# Mutating a minibinder against a DUF3368 protein

The surface this binder covers is a helical patch on a DUF3368 domain-containing protein from Bacteroidota, where leucines and a valine lie among glutamines and charged side chains. The binder is a 68-residue miniprotein that meets the patch with two helices.

Target sequence: MPEELVISDASPLIALVDIGRVDLLRKMYQRVLITDVVRGEIHSELPEWIEVSTDYEVQQYQLLCLELDAGEASAIALALKQTASRIILDERKGRIVAKRLNLKVTGTVGLIVKAKEAGLITSGKVVLDLLAEHGFWLSEKLKRQILARMGESENE

Starting binder: DDDDDEEEEKDEVILFMLSYFIQVSERLSEERRNEMFDFVLRAAKEIRRDKRLARKYAVEFIDRFVLQ

Predicted structure:
Amino acid sequence: MPEELVISDASPLIALVDIGRVDLLRKMYQRVLITDVVRGEIHSELPEWIEVSTDYEVQQYQLLCLELDAGEASAIALALKQTASRIILDERKGRIVAKRLNLKVTGTVGLIVKAKEAGLITSGKVVLDLLAEHGFWLSEKLKRQILARMGESENE
Amino acid sequence: DDDDDEEEEKDEVILFMLSYFIQVSERLSEERRNEMFDFVLRAAKEIRRDKRLARKYAVEFIDRFVLQ
């Protein structure tokens, strides 16, 4: 029985690499795919278990580029070719387009919450603080709501 | 207000055309698919230059590709 396949845009993957938690993807998903376009946007080394795929329709990708950055467009185009896939996207327009096309969408923060619920993260606060330190900004109000969702208080 | 409505209509028209293409492209002949693809590319570029053209291109797209 195939477990869940996930397709990632560049920004969420970079965020996980930056905080040293790309391992969460391997622990939560059977397969992790990126496109050749997304791979080209990532200048760091990636674990070998992240698969690079070009299995998307070029014309669909090109039309999606009318509204979206190339990485996002390619990731969505790849997701359209997969059965029961999920896509990791943080950009607002990319998320709107993906949802309009009936794709399952998760953001970086949603992924962190799921990982905490699965027992893969000891402190959600530590992970969110690391994300913020690497440029993944969250308002203090939103950060408190996310911590509450994970059963954590904001004290020291 | 009128600028906000036109900007929202521009986004919706482009999204409508590309979404329809994605929905039907695999069922189209190569010739018809390429015709629709070319139309959407050109229409989107023109709409970006002048958002007031969005309604015109939406009507033309529907007449040419949706109602046929």

Every structure here was generated by a model, and every effect on binding was predicted from those structures, not measured. Among the residues named below, those numbered up to 48 belong to the binder, and those from 57 upward to the target. Binder positions 10 to 26 lie in its first helix, and 33 to 48 in its second.

## I14A and E26K

Binder I14 rested against target E67, while E26 sat near the similarly charged E57. The variant ranked far lower than the starting design. K26 formed a salt bridge with E57 and A14 still reached E67, but F21 lost Q60 and I22 lost L80. The new charge pair may not have made up for disturbed packing.

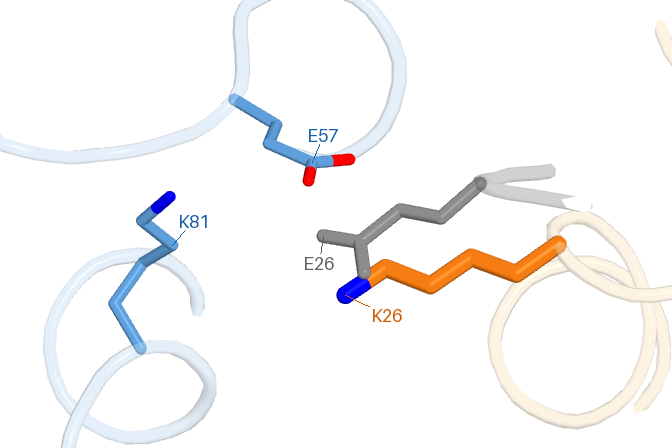
E26K near target E57 and K81, with the old side chain gray, the new one orange and target residues blue. Dashes in these pictures mark polar contacts in a single prediction; the text counts only contacts that most of the models share.

## L15M and E26V

L15 only grazed target E67, V97 and R100, and E26 faced E57. Predicted binding hardly changed, so the starting design stayed. M15 settled against V97 and R100, and V26 removed the like-charge pairing, with no evident net benefit.

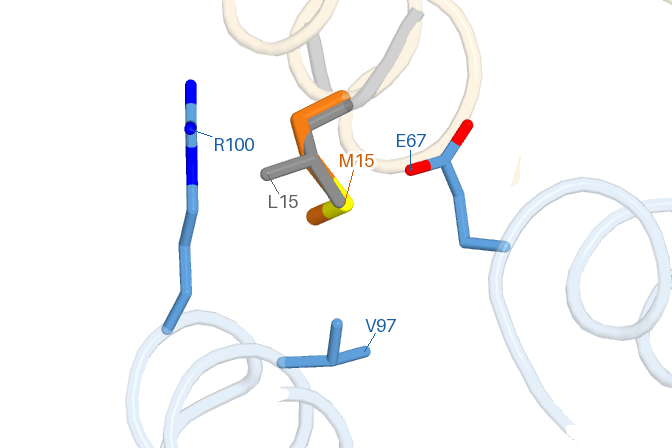
L15M with target E67, V97 and R100.

## L18N and F37T

L18 brushed target L63, L64 and E67, while F37 lay across Q59, Q62 and L63. This pair was predicted to bind much worse. N18 hydrogen-bonded to E67 and the L63 backbone, and T37 kept only L63. Burying two polar groups near leucines may have cost more than those bonds returned.

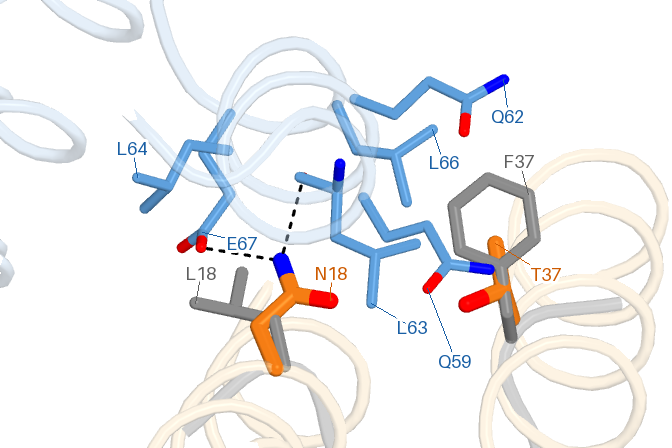
F37T and L18N among target Q59, Q62, L63, L64 and E67.

## F16I, F21M and F37W

F16 scarcely reached target R100, F21 covered Q59, Q60 and L63, and F37 covered Q59, Q62 and L63. The ranking fell sharply. I16 met R100 and W37 retained the old partners, but M21 had no lasting contact. Losing the ring at 21 is a plausible cause, though it was not tested alone.

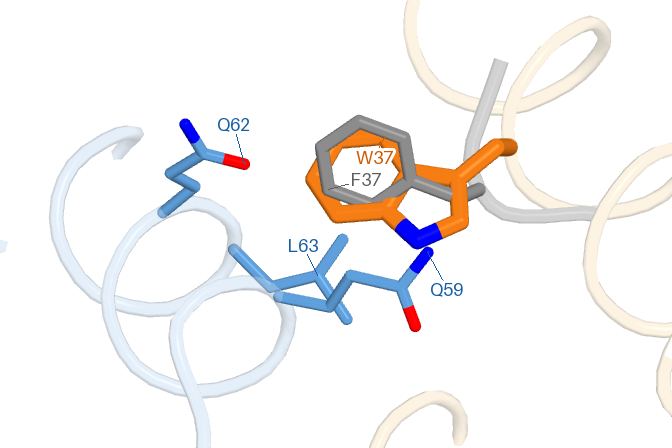
F37W beside target Q59, Q62 and L63.

## I14T and S19A

I14 leaned on target E67, and S19 lightly touched R100 and L101. The variant ranked about level with the start and was not kept. T14 still met E67, perhaps because threonine shares isoleucine's branched shape, while A19 only skimmed L101.

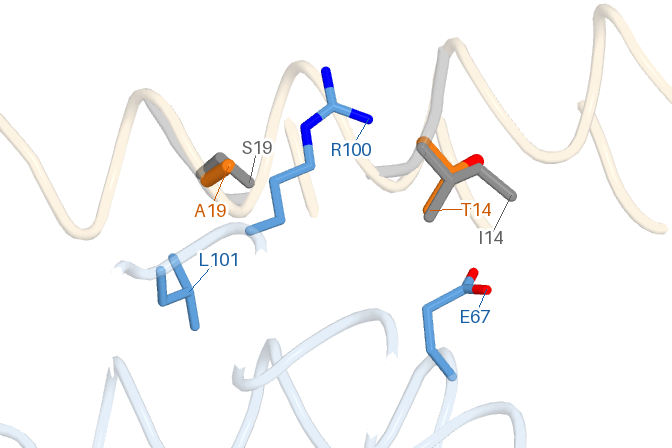
I14T and S19A with target E67, R100 and L101.

## F37P and A44G

In the second helix, F37 contacted target Q59, Q62 and L63, and A44 contacted L66. Predicted binding was far worse. The binder could not be placed reliably, leaving no contacts to interpret. Proline interrupts backbone hydrogen bonding and glycine adds flexibility, so the helix may have been destabilized.

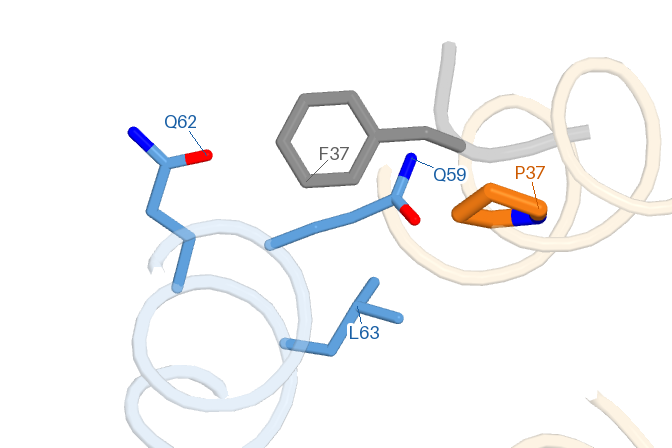
F37P beside target Q59, Q62 and L63.

## D11S and L18T

D11 held a negative charge near target E67, and L18 made only glancing contact with L63, L64 and E67. This variant ranked higher and became the best design so far, carrying both mutations forward.

S11 hydrogen-bonded to E67 and K93, and T18 fitted against L63 and L64. Nearby, binder K10 gained a salt bridge to E67, I14 reached L66, and L15 pressed against E67. Less repulsion and a smaller side chain at 18 probably helped the first helix seat itself, though their shares cannot be separated.

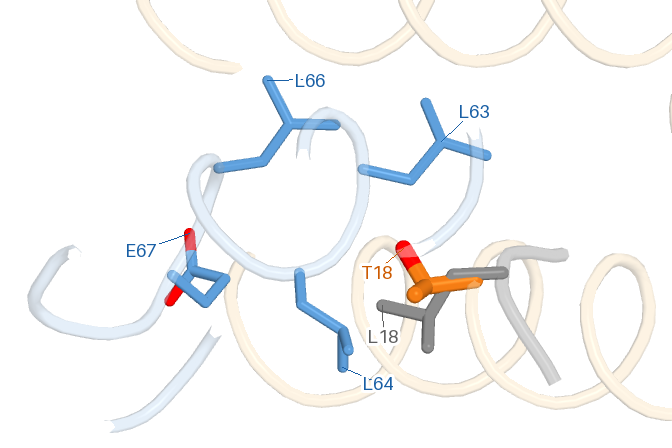
L18T with target L63, L64, L66 and E67.

## I22S, E26W and V40F

I22 nestled among target Q60, L64, L80 and L101, V40 touched L63, and E26 now had no regular partner. The result ranked far below the best design so far, with no dependable placement. Serine would fill the leucine cluster poorly, and phenylalanine might crowd L63, but both explanations are conjecture.

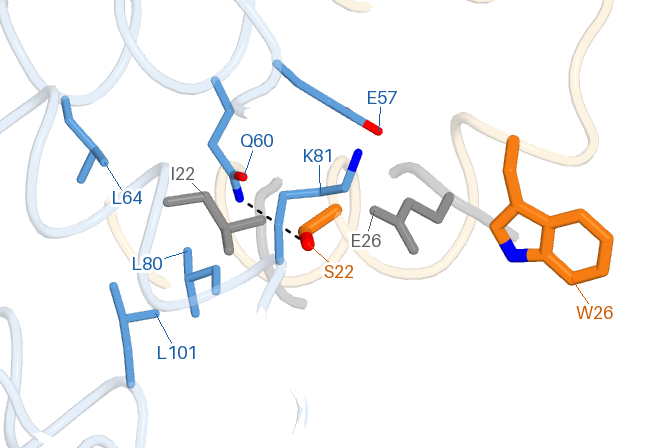
I22S and E26W with target E57, Q60, L64, L80 and L101.

## K10E and F37L

K10 paired with target E67, and F37 spanned Q59, Q62 and L63. The variant was predicted to bind far worse. E10 put like charges together, L37 missed Q62, and binder R33 and N34 lost their hydrogen bonds to Q59. Renewed repulsion at E67 likely contributed.

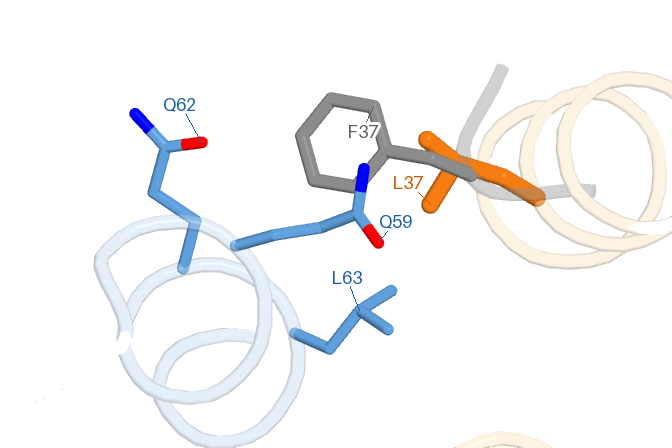
F37L beside target Q59, Q62 and L63.

## I14K, V40F and A44M

I14 lay against target L66 and E67, V40 against L63, and A44 against L66. These mutations ranked much lower, and modelling gave no trustworthy bound arrangement. Three longer side chains, one of them charged, may have been too much for this closely fitted region.

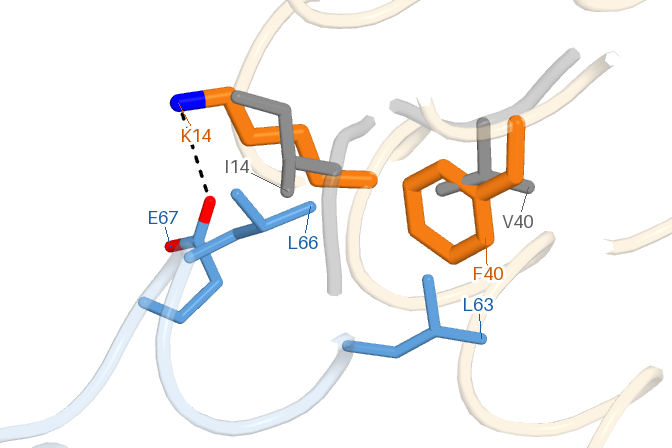
I14K and V40F with target L63, L66 and E67.

## L15I, S19I and E26G

L15 contacted target E67, K93 and V97, S19 hardly reached R100 and L101, and E26 lacked a stable contact. Predicted binding improved, and all three mutations passed into the best design so far.

I15 kept the same partners, while I19 spread across V97, R100 and L101. G26 remained unengaged, and binder E12 lost its salt bridge to R100. Added nonpolar contact at 19 is the most visible explanation, although no variant isolated it.

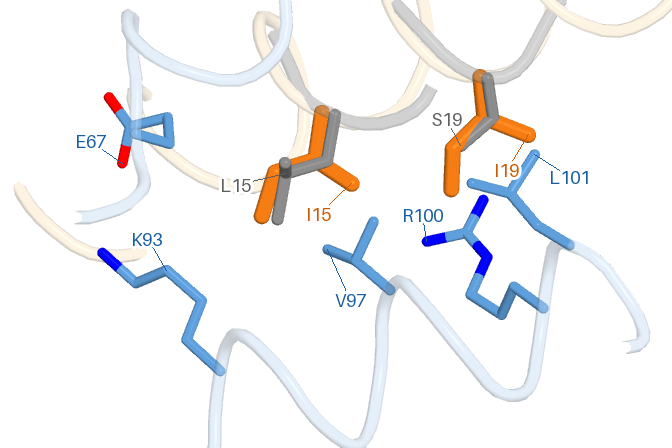
L15I and S19I with target E67, K93, V97, R100 and L101.

## F37T and R48K

F37 covered target Q59, Q62 and L63, while R48 rested on L66 and hydrogen-bonded to its backbone. The ranking was essentially unchanged, and neither mutation was adopted. T37 touched L63 and hydrogen-bonded to Q59, K48 kept the backbone bond, and binder F21 and S25 picked up Q60. Those contacts may have offset the missing ring, which was dispensable in this setting.

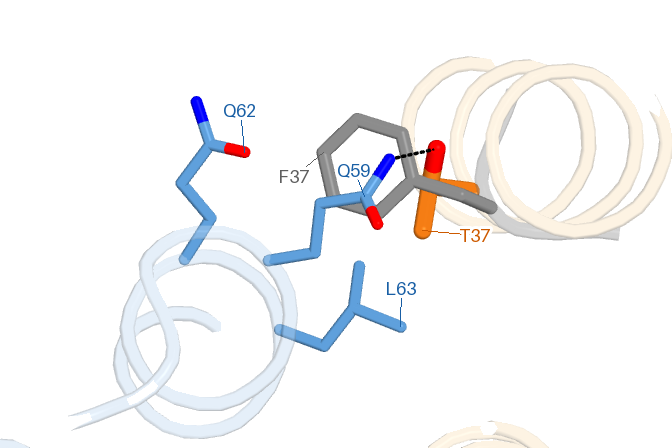
F37T beside target Q59, Q62 and L63.

## S11E, F37L and A44V

S11 hydrogen-bonded to target E67, F37 met Q59, Q62 and L63, and A44 met L66. The combination ranked lower. E11 gained a salt bridge to R92 but sat close to E67, which lost its pairing with binder K10. L37 dropped Q62, while V44 kept L66. An acid near E67 again looks unfavorable, though both such variants also carried F37L.

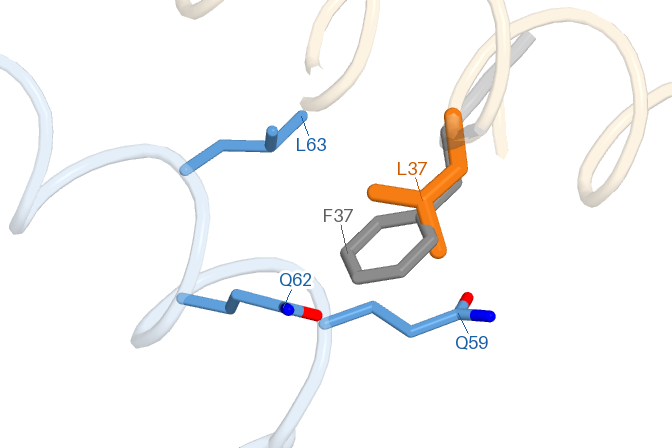
F37L with target Q59, Q62 and L63.

## F16W, V40K and L41I

F16 grazed target R100, V40 touched L63, and L41 bridged L63 and L66. Binding was predicted to be much worse. W16 found no consistent partner. K40 and I41 kept their neighbors, but the first helix lost contacts with L63, L66 and E67. A lysine charge against a leucine may have unsettled the fit.

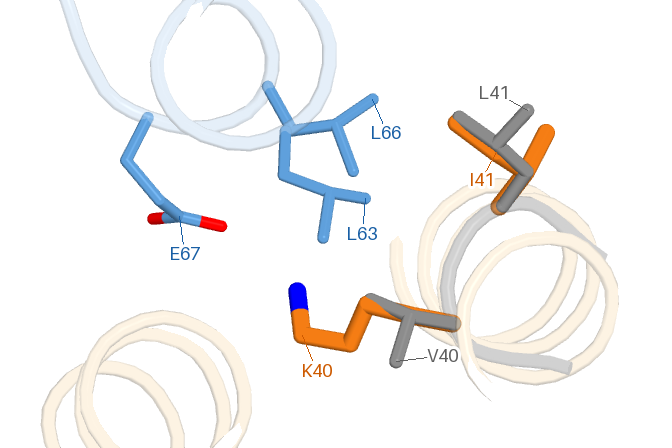
L41I and V40K with target L63, L66 and E67.

## I14A, I15V and Q23L

I14 covered target L66 and E67, I15 reached E67, K93 and V97, and Q23 skimmed R100 and L101. The variant ranked below the best design so far. L23 gained a hold on L101, but A14 only brushed E67, and V15 lost K93 and V97. Shortening two adjacent side chains probably gave up too much packing.

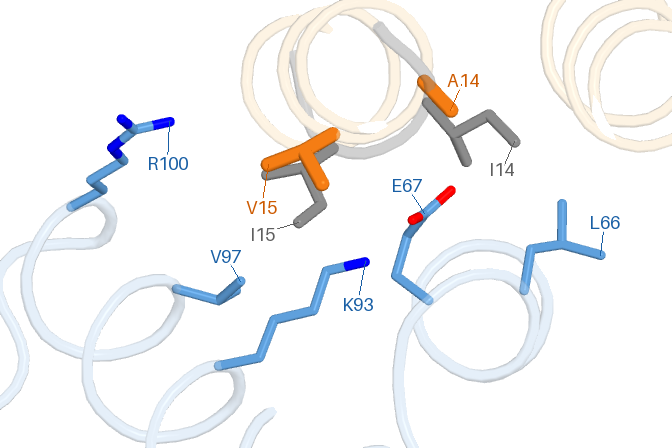
I15V and I14A with target L66, E67, K93 and V97.

## N34S and R48Y

N34 hydrogen-bonded to target Q59, and R48 to the backbone of L66. Predicted binding stayed about the same, and the pair was set aside. Neither replacement held a steady contact, suggesting that these bonds added little, perhaps because water can satisfy the same groups.

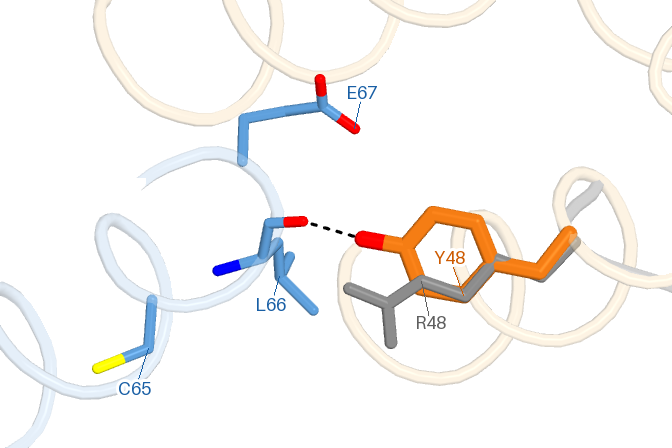
R48Y near target C65, L66 and E67.

## K10A, Q23L and A44G

K10 formed a salt bridge with target E67, Q23 lightly met R100 and L101, and A44 sat against L66. This variant ranked on a par with the best design so far and did not replace it. A10 lost the bridge and contact with L66 thinned, while L23 engaged L101. Either the gain balanced the losses, or each mattered little.

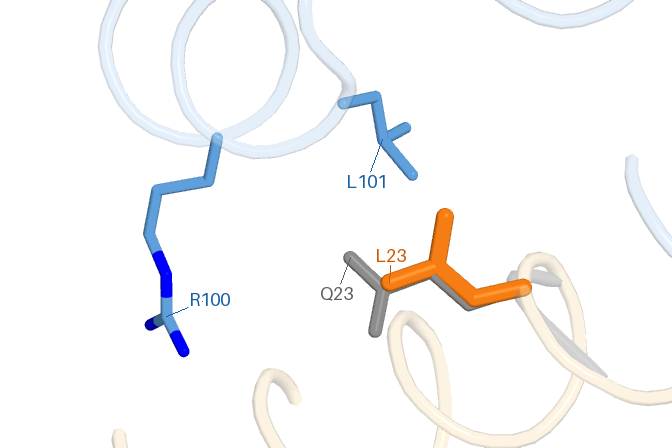
Q23L with target R100 and L101.

## What this target wants from a binder

The best design overall combined D11S, L15I, L18T, S19I and E26G. It ranked far higher than the start, and its interface was modelled with confidence.

Final binder: DDDDDEEEEKSEVIIFMTIYFIQVSGRLSEERRNEMFDFVLRAAKEIRRDKRLARKYAVEFIDRFVLQ

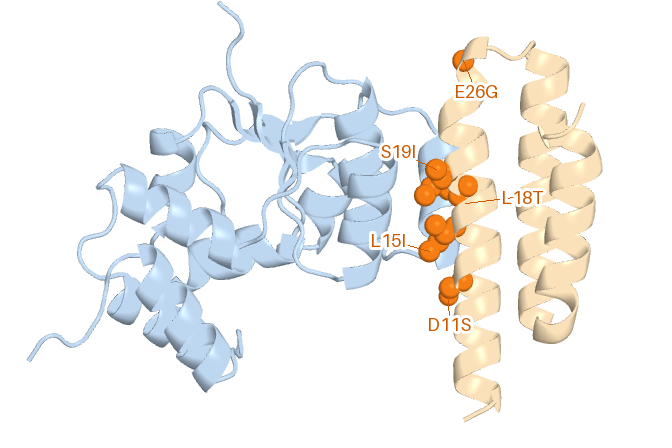
The final complex, with the target pale blue, the binder pale orange and side chains that differ from the start as orange spheres.

The predictions favor a largely nonpolar first-helix face: I14 and I15 around target E67, I19 over V97, R100 and L101, F21 against Q59 and L63, and I22 among L64, L80 and L101. They also favor small, neutral residues at 11 and 18, with serine bonding to E67 and threonine meeting L63 and L64. Because mutations came in groups, these individual preferences are inferences.

On the second helix, the predictions favor keeping V40, L41 and a small residue at 44 against target L63 and L66. Position 37 accommodated phenylalanine or, in one setting, threonine. The polar contacts at 10, 34 and 48 could be lost with little predicted change.

The changes to avoid are those that accompanied lower rankings: acids at 10 or 11 near target E67, alanine at 14, loss of packing at 21 or 22, bulk or charge at 40, and proline within the second helix.